# Substitutions in a minibinder against EspC

The target is the excreted virulence factor EspC from Cellulomonas.

Target sequence: MTSTELYAKAHDLETLANDVEGCVDPAKTVASSPDWDCDNATDVRDALKHWRSAAQNAARNLRDEAARVRGEARKAENREDEAREEREREREREAR

Starting binder sequence: SKKDEKLYKIIKRMISVVKRLKEVGEIDAFAKFKFLKVIVAGAKQLKDPKFIEEAKKMIKEVQ

Structure prediction before any mutation:
Amino acid sequence: MTSTELYAKAHDLETLANDVEGCVDPAKTVASSPDWDCDNATDVRDALKHWRSAAQNAARNLRDEAARVRGEARKAENREDEAREEREREREREAR
Amino acid sequence: SKKDEKLYKIIKRMISVVKRLKEVGEIDAFAKFKFLKVIVAGAKQLKDPKFIEEAKKMIKEVQ
């Protein structure tokens, strides 16, 4: 993968992490609706607790992966730069 | 109604997150099950048959 593609992947992972955490408040709004009947209240409250915990874990994992991918992007960028510099030196030698 | 439309948009956003987590492999079966419980509970509040049918389709696709 090119450095550009790797940086884009890291950005997408960070964006997803933010979206995952950003859904906690909307999920709470759904769970807090006054239209809930009594039979569902406990089940929904339990599910909301799991949503928050699972979202926090997933977001943490996504940000860790994004950091790893960004490190790989920097390595790819360095190799691309080195390859370009080497081609430029060869061109200069041939053009004497 | 506007109440149903507002609720449907929230449900759709939540489903989108589950789908994207599944695509990148950052969701296990227990987390997916818990996310879907909140989504289903929200969908049960919908009253307009149009929104109910659309929500059911999206939930089935993510399961």
């Amino acid at each position: 993968m090119t450095s550009t593609e790797l940086y884009a992947k890291a950005h997408d992972l960070e964006t997803l992490a933010n979206d995952v955490e950003g859904c906690v408040d909307p999920a709470k709004t759904v769970a807090s609706s006054p239209d809930w009947d009594c039979d569902n209240a406990t089940d929904v409250r339990d599910a909301l607790k799991h949503w928050r915990s699972a979202a926090q874990n997933a977001a943490r994992n996504l940000r860790d992966e994004a950091a790893r991918v960004r490190g790989e992007a920097r390595k790819a960028e360095n190799r691309e730069d080195e390859a370009r510099e080497e081609r430029e030196r060869e061109r200069e030698r041939e053009a004497r | 109604s506007k109440k149903d439309e507002k609720l449907y948009k929230i449900i759709k956003r939540m489903i989108s997150v589950v789908k994207r987590l599944k695509e990148v492999g950052e969701i296990d079966a227990f987390a997916k099950f818990k996310f879907l419980k909140v989504i289903v509970a929200g969908a049960k509040q919908l009253k307009d048959p149009k929104f109910i049918e659309e929500a059911k389709k999206m939930i089935k696709e993510v399961q």

All structures and effects on binding described here come from computer modelling, and none has been measured.

Mutant 1. The substitution p.Leu21Ile, in the binder's first helix, scores below the starting design, which serves as the baseline. Leu21 rests against target Leu16 and Val20, whereas the mutant cannot be placed on the target with confidence. Isoleucine is just as large as leucine but branches closer to the backbone, so this hydrophobic patch may be sensitive to shape. Leucine stays.

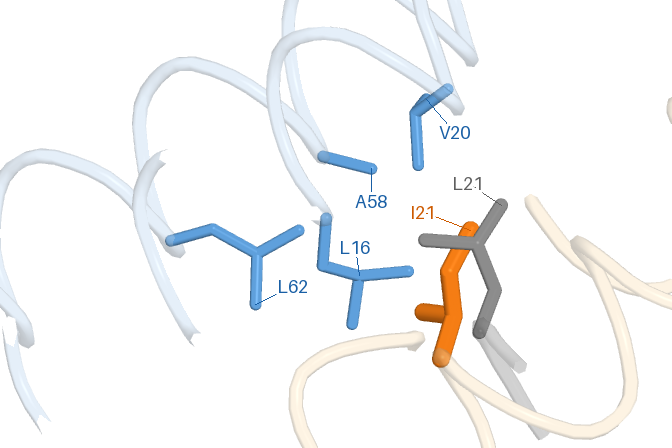
The p.Leu21Ile site, with the old side chain in gray, the new one in orange, and target Leu16, Val20, Ala58 and Leu62 in blue. The close-ups each come from a single predicted structure, whose polar contacts are dashed; a bond that most other predictions lack is treated as absent in the text.

Mutant 2. Also in the first helix, p.Arg20Gln gives a predicted loss. Arg20 lies against target Leu16 and Asp19 and forms a salt bridge with the aspartate. Glutamine keeps only the Leu16 contact, and binder Arg13 loses its hydrogen bond to the backbone of target Gly22. A neutral amide cannot replace a charge pair, which probably accounts for the decline.

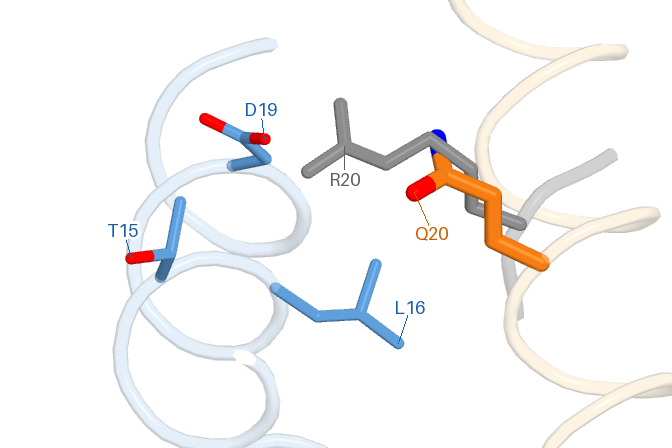
The p.Arg20Gln substitution beside target Thr15, Leu16 and Asp19.

Mutant 3. Combining p.Arg20Tyr with p.Phe35Ile, in the second helix, produces a large predicted loss. In the baseline, Arg20 pairs with target Asp19, while Phe35 sits against target Trp51, Ala54 and Ala55. The mutant has no reliable modelled position. It gives up a charge on one helix and an aromatic ring on the other, and their costs cannot be separated.

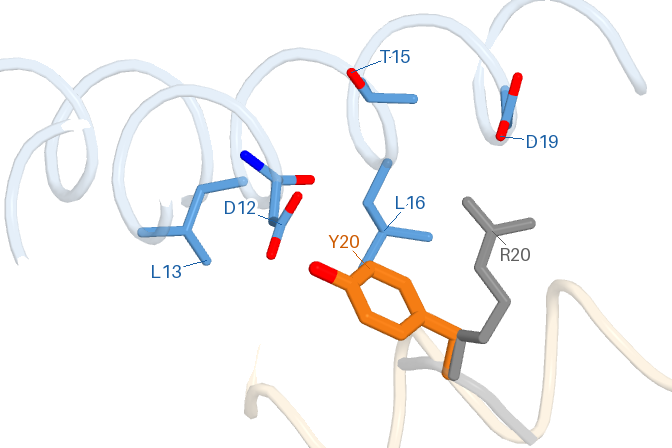
The p.Arg20Tyr substitution overlaid on the baseline pose, with target Asp12, Leu13, Thr15, Leu16 and Asp19.

Mutant 4. With p.Arg20Ser, the binder scores below the baseline. Its placement is too uncertain for new contacts to be read. Serine is short and uncharged, so it would be expected to lose both the salt bridge to target Asp19 and the reach to target Leu16.

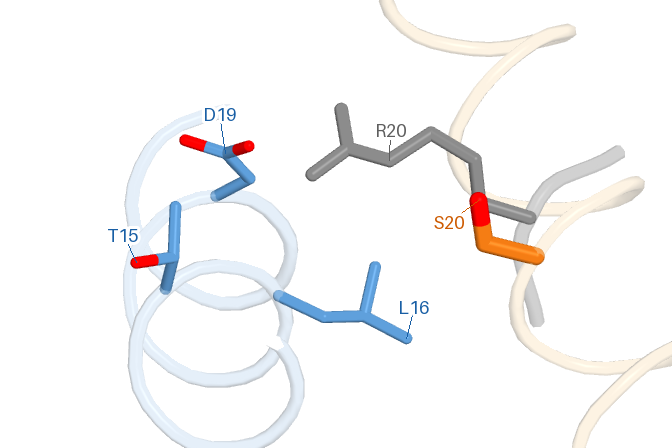
Target Thr15, Leu16 and Asp19 around p.Arg20Ser.

Mutant 5. At the same position, p.Arg20Met scores far below the baseline. No dependable arrangement of the complex emerges. Methionine is long and flexible like arginine, so length alone appears insufficient, and the positive charge facing target Asp19 is the likelier requirement. The starting design remains the baseline.

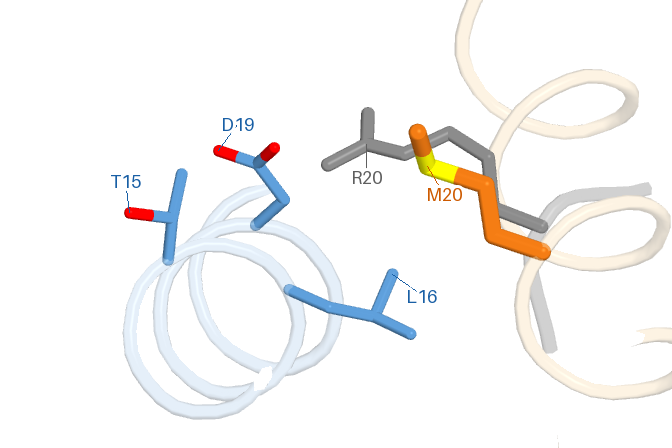
A close view of p.Arg20Met with target Thr15, Leu16 and Asp19.

Mutant 6. In the second helix, p.Lys37Arg brings a predicted gain. Lys37 only grazes target Asp43 and Ala47, whereas arginine settles against Ala47 and forms a salt bridge with target Asp46. Both side chains are positive, so the benefit plausibly comes from arginine's longer reach and its broad guanidinium group, which is well shaped to meet a carboxylate. This mutant becomes the baseline.

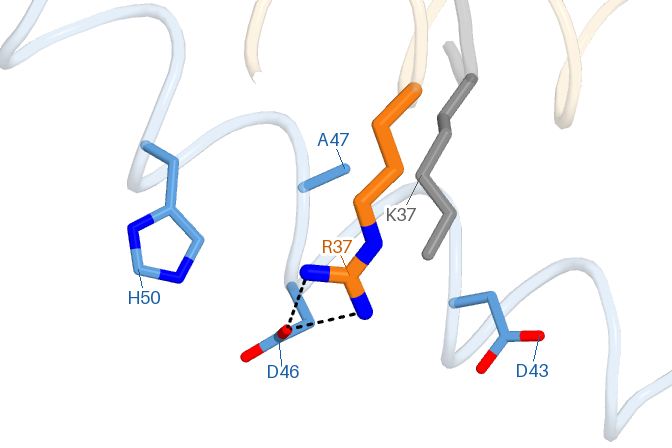
The p.Lys37Arg substitution with target Asp43, Asp46, Ala47 and His50.

Mutant 7. Together, p.Lys3Phe in the first helix and p.Ala41Leu in the second score above the baseline. Position 3 trades a salt bridge with target Asp35 for wider packing across the target loop at Ser33, Asp35 and Trp36. Leu41 keeps alanine's contact with target Val44 and adds Asp43. Elsewhere, binder Phe35 picks up target Val20, and binder Gln45 shifts from target Asn40 to Asp37. Both new side chains probably bury more surface, but neither can be credited separately. Both are carried forward alongside Arg37.

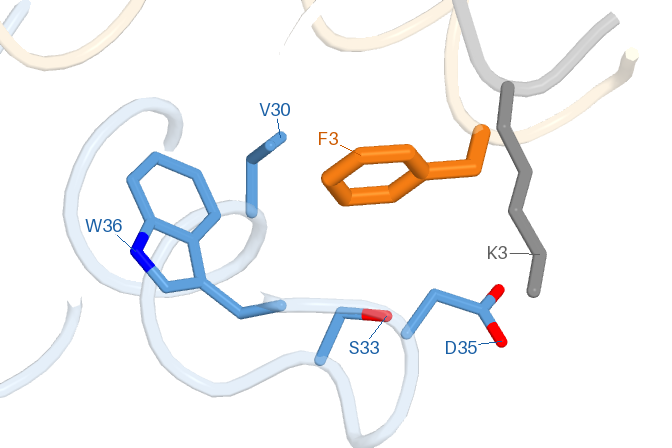
The p.Lys3Phe substitution near target Val30, Ser33, Asp35 and Trp36.

Mutant 8. The pair p.Phe3Leu and p.Phe35Leu causes a large predicted loss. Leu3 still meets target Asp35 and Trp36 but no longer Ser33. Phe35 touches target Val20, Cys23 and Trp51 in this baseline, and leucine retains only Trp51. Binder Leu7 also loses target Val30, and binder Gln45 loses its packing and hydrogen bond with target Asp37. Leucine seems too small to cover what a flat ring covers, although either position could dominate the result. Both phenylalanines stay.

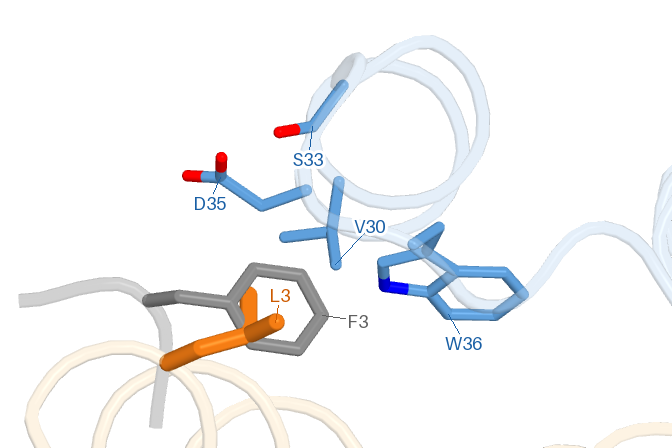
Target Val30, Ser33, Asp35 and Trp36 around p.Phe3Leu.

Mutant 9. Carrying p.Arg13Tyr and p.Arg20Ile in its first helix, this mutant scores far below the baseline. Arg13 normally lies on target Cys23 and hydrogen-bonds to the backbone of Gly22, while Arg20 bridges to target Asp19. Without them, the binder finds no convincing position. The result agrees with the other substitutions at position 20 and leaves the separate cost of Tyr13 unknown.

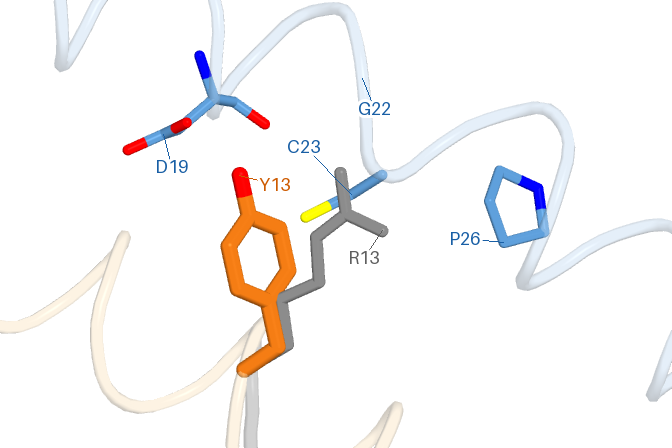
The p.Arg13Tyr substitution overlaid on the baseline pose, with target Asp19, Gly22, Cys23 and Pro26.

Mutant 10. Early in the first helix, p.Lys6Phe leads to a large predicted loss. Lys6 makes only a glancing contact with target Val30, and the mutant's placement is uncertain, so the contacts do not explain the size of the effect. One possibility is that a charged, helix-friendly residue suits this edge of the interface better than a bulky ring. Lysine is retained.

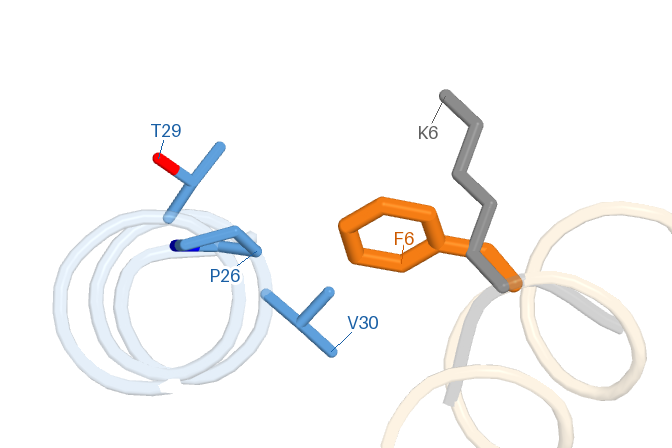
The p.Lys6Phe substitution overlaid on the baseline pose, with target Pro26, Thr29 and Val30.

Mutant 11. In the second helix, p.Gly42Leu scores about level with the baseline. Glycine hardly reaches target Trp36, while leucine packs against it. The binder's first helix also rearranges its contacts: Phe3, Lys6 and Ile10 gain target Val30, but Phe3 loses target Ser33, and Leu7 loses target Val30 and Trp36. The added bulk seems to redistribute packing without improving it, and the baseline keeps Gly42.

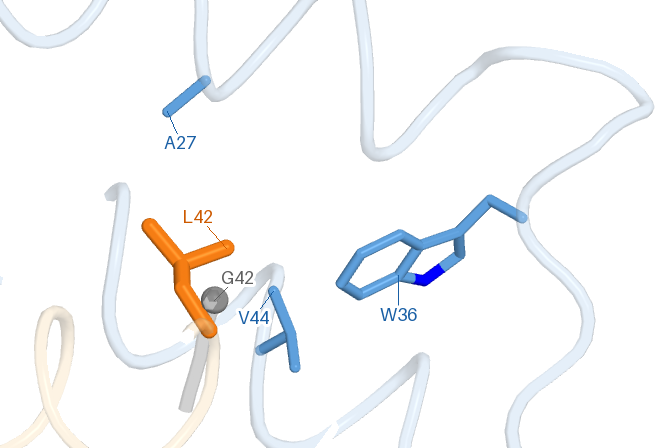
A close view of p.Gly42Leu with target Ala27, Trp36 and Val44.

Mutant 12. Further along that helix, p.Gln45Gly yields a predicted gain. Gln45 packs against target Trp36 and Asp37 and hydrogen-bonds to the Asp37 backbone, whereas glycine merely brushes Trp36. However, Lys47 in the adjoining binder loop now forms a hydrogen bond to the backbone of target Asp35 and a salt bridge with target Asp37. Glycine may supply the room or flexibility that lets this lysine approach the acidic loop. Gly45 joins Phe3, Arg37 and Leu41 in the baseline.

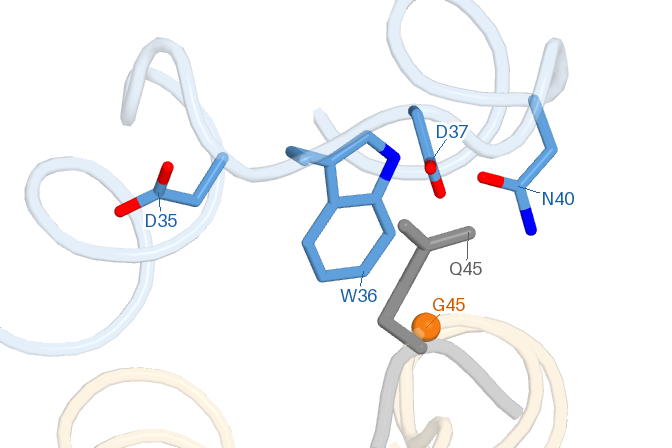
The p.Gln45Gly substitution beside target Asp35, Trp36, Asp37 and Asn40.

Mutant 13. Made on the updated baseline, p.Leu21Ile gives a large predicted loss. The side chain exchanges target Leu16 for Val20. Binder Glu26, Lys34 and Phe35 lose target Leu62, His50 and Ala54, respectively, while binder Ile27, Phe30 and Phe35 gain target Leu62, Ala54 and Cys23. A small change in branching appears to alter the fit well beyond its own site, so Leu21 stays.

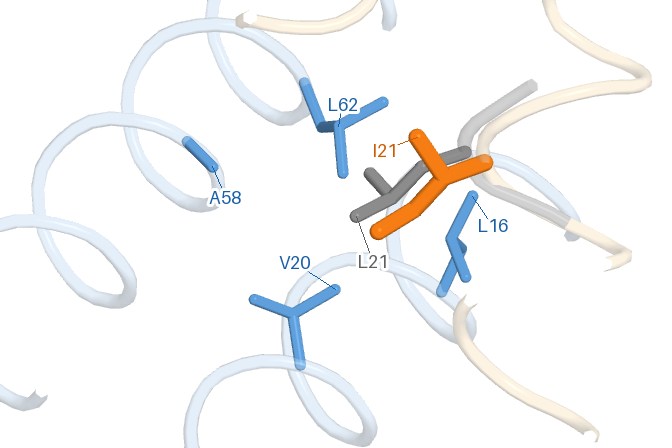
Target Leu16, Val20, Ala58 and Leu62 around p.Leu21Ile.

Mutant 14. The second-helix substitution p.Val38Ala scores below the baseline. Valine nestles among target Ala47, Leu48 and Trp51, while alanine only skims Leu48. Binder Arg20, Leu21 and Val24 gain some packing, but binder Glu26, Lys34 and Phe35 lose some. Removing two methyl groups probably leaves this hydrophobic site underfilled, and valine is kept.

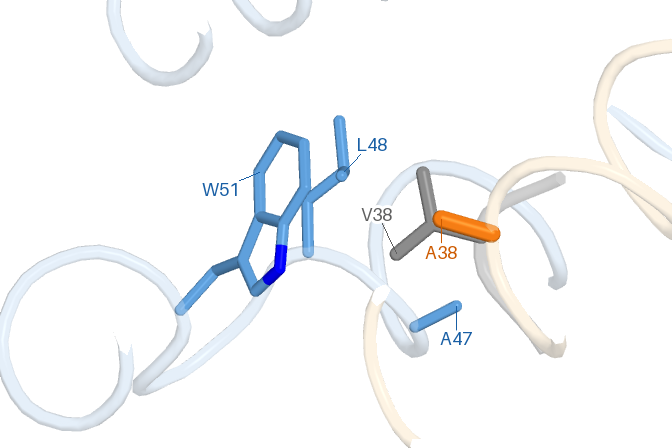
The p.Val38Ala substitution with target Ala47, Leu48 and Trp51.

Mutant 15. Pairing p.Leu21Ile with p.Glu26Met, in the loop between the binder's helices, results in a large predicted loss. Ile21 makes only faint contact with target Leu16 and Val20, and position 26 moves from target Leu62 to Glu65. Binder Phe30 takes over target Ala54 from binder Phe35, while binder Lys34 and Ile39 lose target His50 and Trp51. Ile21 alone could account for the result, and methionine does not rescue it.

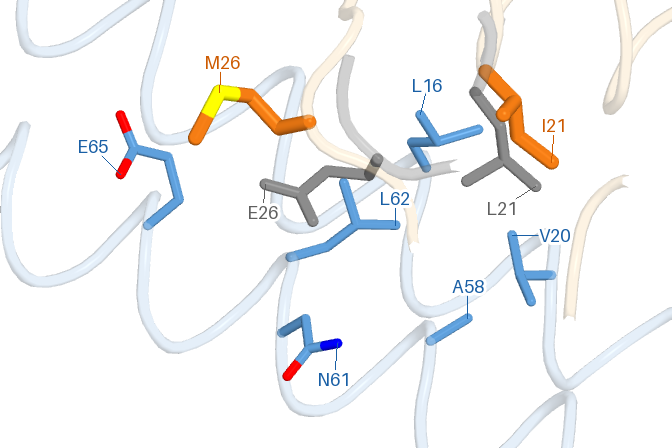
The p.Glu26Met and p.Leu21Ile substitutions with target Leu16, Val20, Ala58, Asn61, Leu62 and Glu65.

Mutant 16. With p.Leu21Ile and the second-helix substitution p.Phe33Lys, the design scores far below the baseline. Ile21 again scarcely meets target Leu16 and Val20, and binder Lys47 loses its hydrogen bond to target Asp35. Neither phenylalanine nor lysine at position 33 touches the target consistently. The isoleucine is the simplest explanation, though an effect of Lys33 on the binder's own fold cannot be excluded.

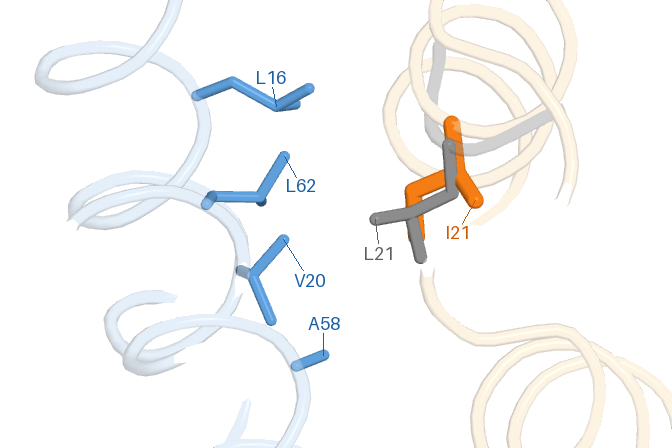
A close view of p.Leu21Ile with target Leu16, Val20, Ala58 and Leu62.

Mutant 17. The substitutions p.Arg13Lys and p.Lys34Glu, one in each helix, bring a large predicted loss. Lys13 preserves the charge and the contact with target Cys23, but lacks arginine's hydrogen bond to the target Gly22 backbone. Glu34 reverses a charge and leaves target His50, only grazing Trp51 and Ala54. Among other shifts, binder Leu21 loses target Leu16. Both the missing hydrogen bond and an extra negative charge facing an acidic target may contribute, and neither substitution is kept.

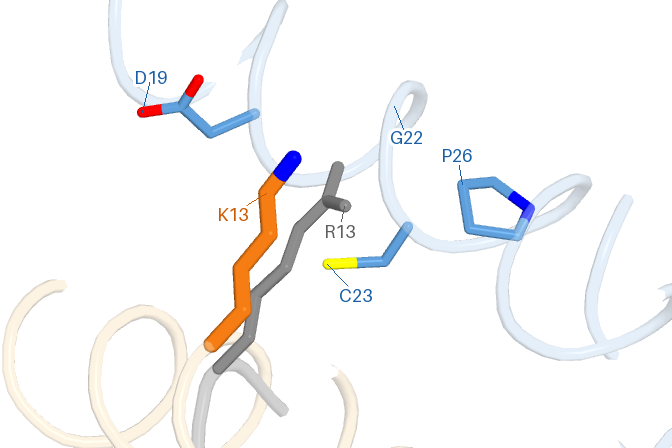
The p.Arg13Lys substitution near target Asp19, Gly22, Cys23 and Pro26.

Mutant 18. In the first helix, p.Val17Thr scores below the baseline. Valine contacts target Asp19 and Val20, and threonine keeps only Val20, although binder Val24 gains target Leu16. The two side chains have nearly the same shape, with a hydroxyl replacing a methyl, so the likely cost is putting a polar group where a nonpolar one packs.

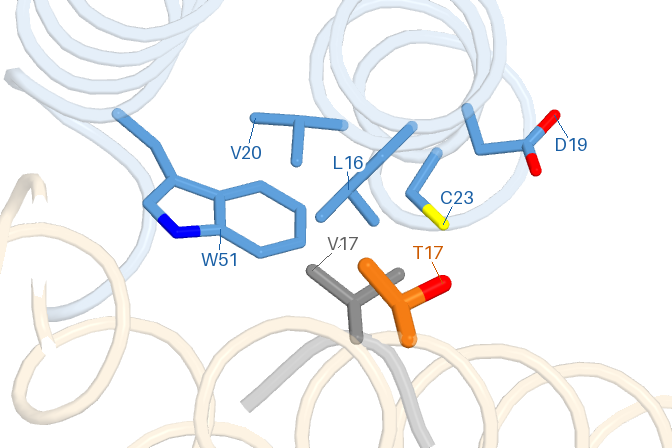
Target Leu16, Asp19, Val20, Cys23 and Trp51 around p.Val17Thr.

Mutant 19. Introducing p.Val17Pro and p.Val24Ala into the first helix gives a large predicted loss. Pro17 keeps target Asp19 but loses Val20, and Ala24 hardly reaches target Leu13, where valine packs. New contacts form at binder Arg20 and Ile27, while others disappear at binder Glu26, Lys34 and Phe35. Proline cannot donate a backbone hydrogen bond and may distort the helix, and alanine removes hydrophobic surface. Their shares are unresolved, and the baseline is unchanged.

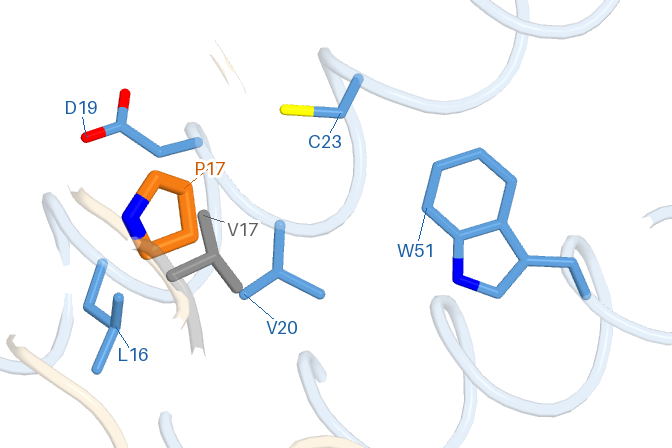
The p.Val17Pro substitution with target Leu16, Asp19, Val20, Cys23 and Trp51.

The best design overall is mutant 12, which carries p.Lys3Phe, p.Lys37Arg, p.Ala41Leu and p.Gln45Gly. It scores far above the starting design, and its interface is predicted with confidence.

Final binder sequence: SKFDEKLYKIIKRMISVVKRLKEVGEIDAFAKFKFLRVIVLGAKGLKDPKFIEEAKKMIKEVQ

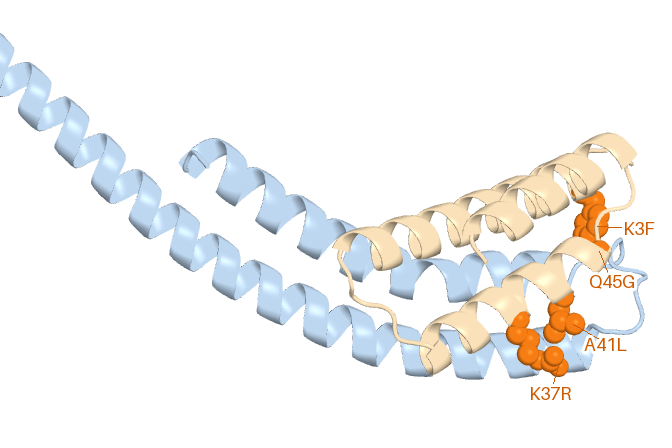
The whole final complex, with the target in pale blue, the binder in pale orange, and side chains that differ from the start as orange spheres.

Against this target, the predictions favor a closely fitted hydrophobic center. Binder Met14, Phe35, Val38 and Ile39 gather around target Trp51, while binder Val17, Leu21 and Val24 meet target Val20, Leu16 and Leu13. Single substitutions support leucine over isoleucine at 21, valine over threonine at 17, and valine over alanine at 38. An aromatic ring at 35 also looks preferable, though that evidence comes only from double mutants.

Around this center, the predictions favor positive side chains that reach the target's carboxylates and backbone. Binder Arg20, paired with target Asp19, has the strongest support, and binder Arg13 supplies a hydrogen bond to target Gly22. Arginine is preferred to lysine at binder position 37, although the final model shows its packing against target Ala47 without the Asp46 salt bridge. Near the target loop containing Trp36, the favored binder combines Phe3 and Leu41 for packing with Gly45, which appears to let its Lys47 reach target Asp35 and Asp37.

The predictions argue against removing the charge at binder position 20, moving the branch at 21, adding polarity at 17, shrinking 38 or placing phenylalanine at 6. Proline at 17 and glutamate at 34 are also suspect, though neither is tested alone. Extra bulk, such as leucine at 42, need not improve predicted binding, so each side chain is best judged together with what its neighbors gain or lose.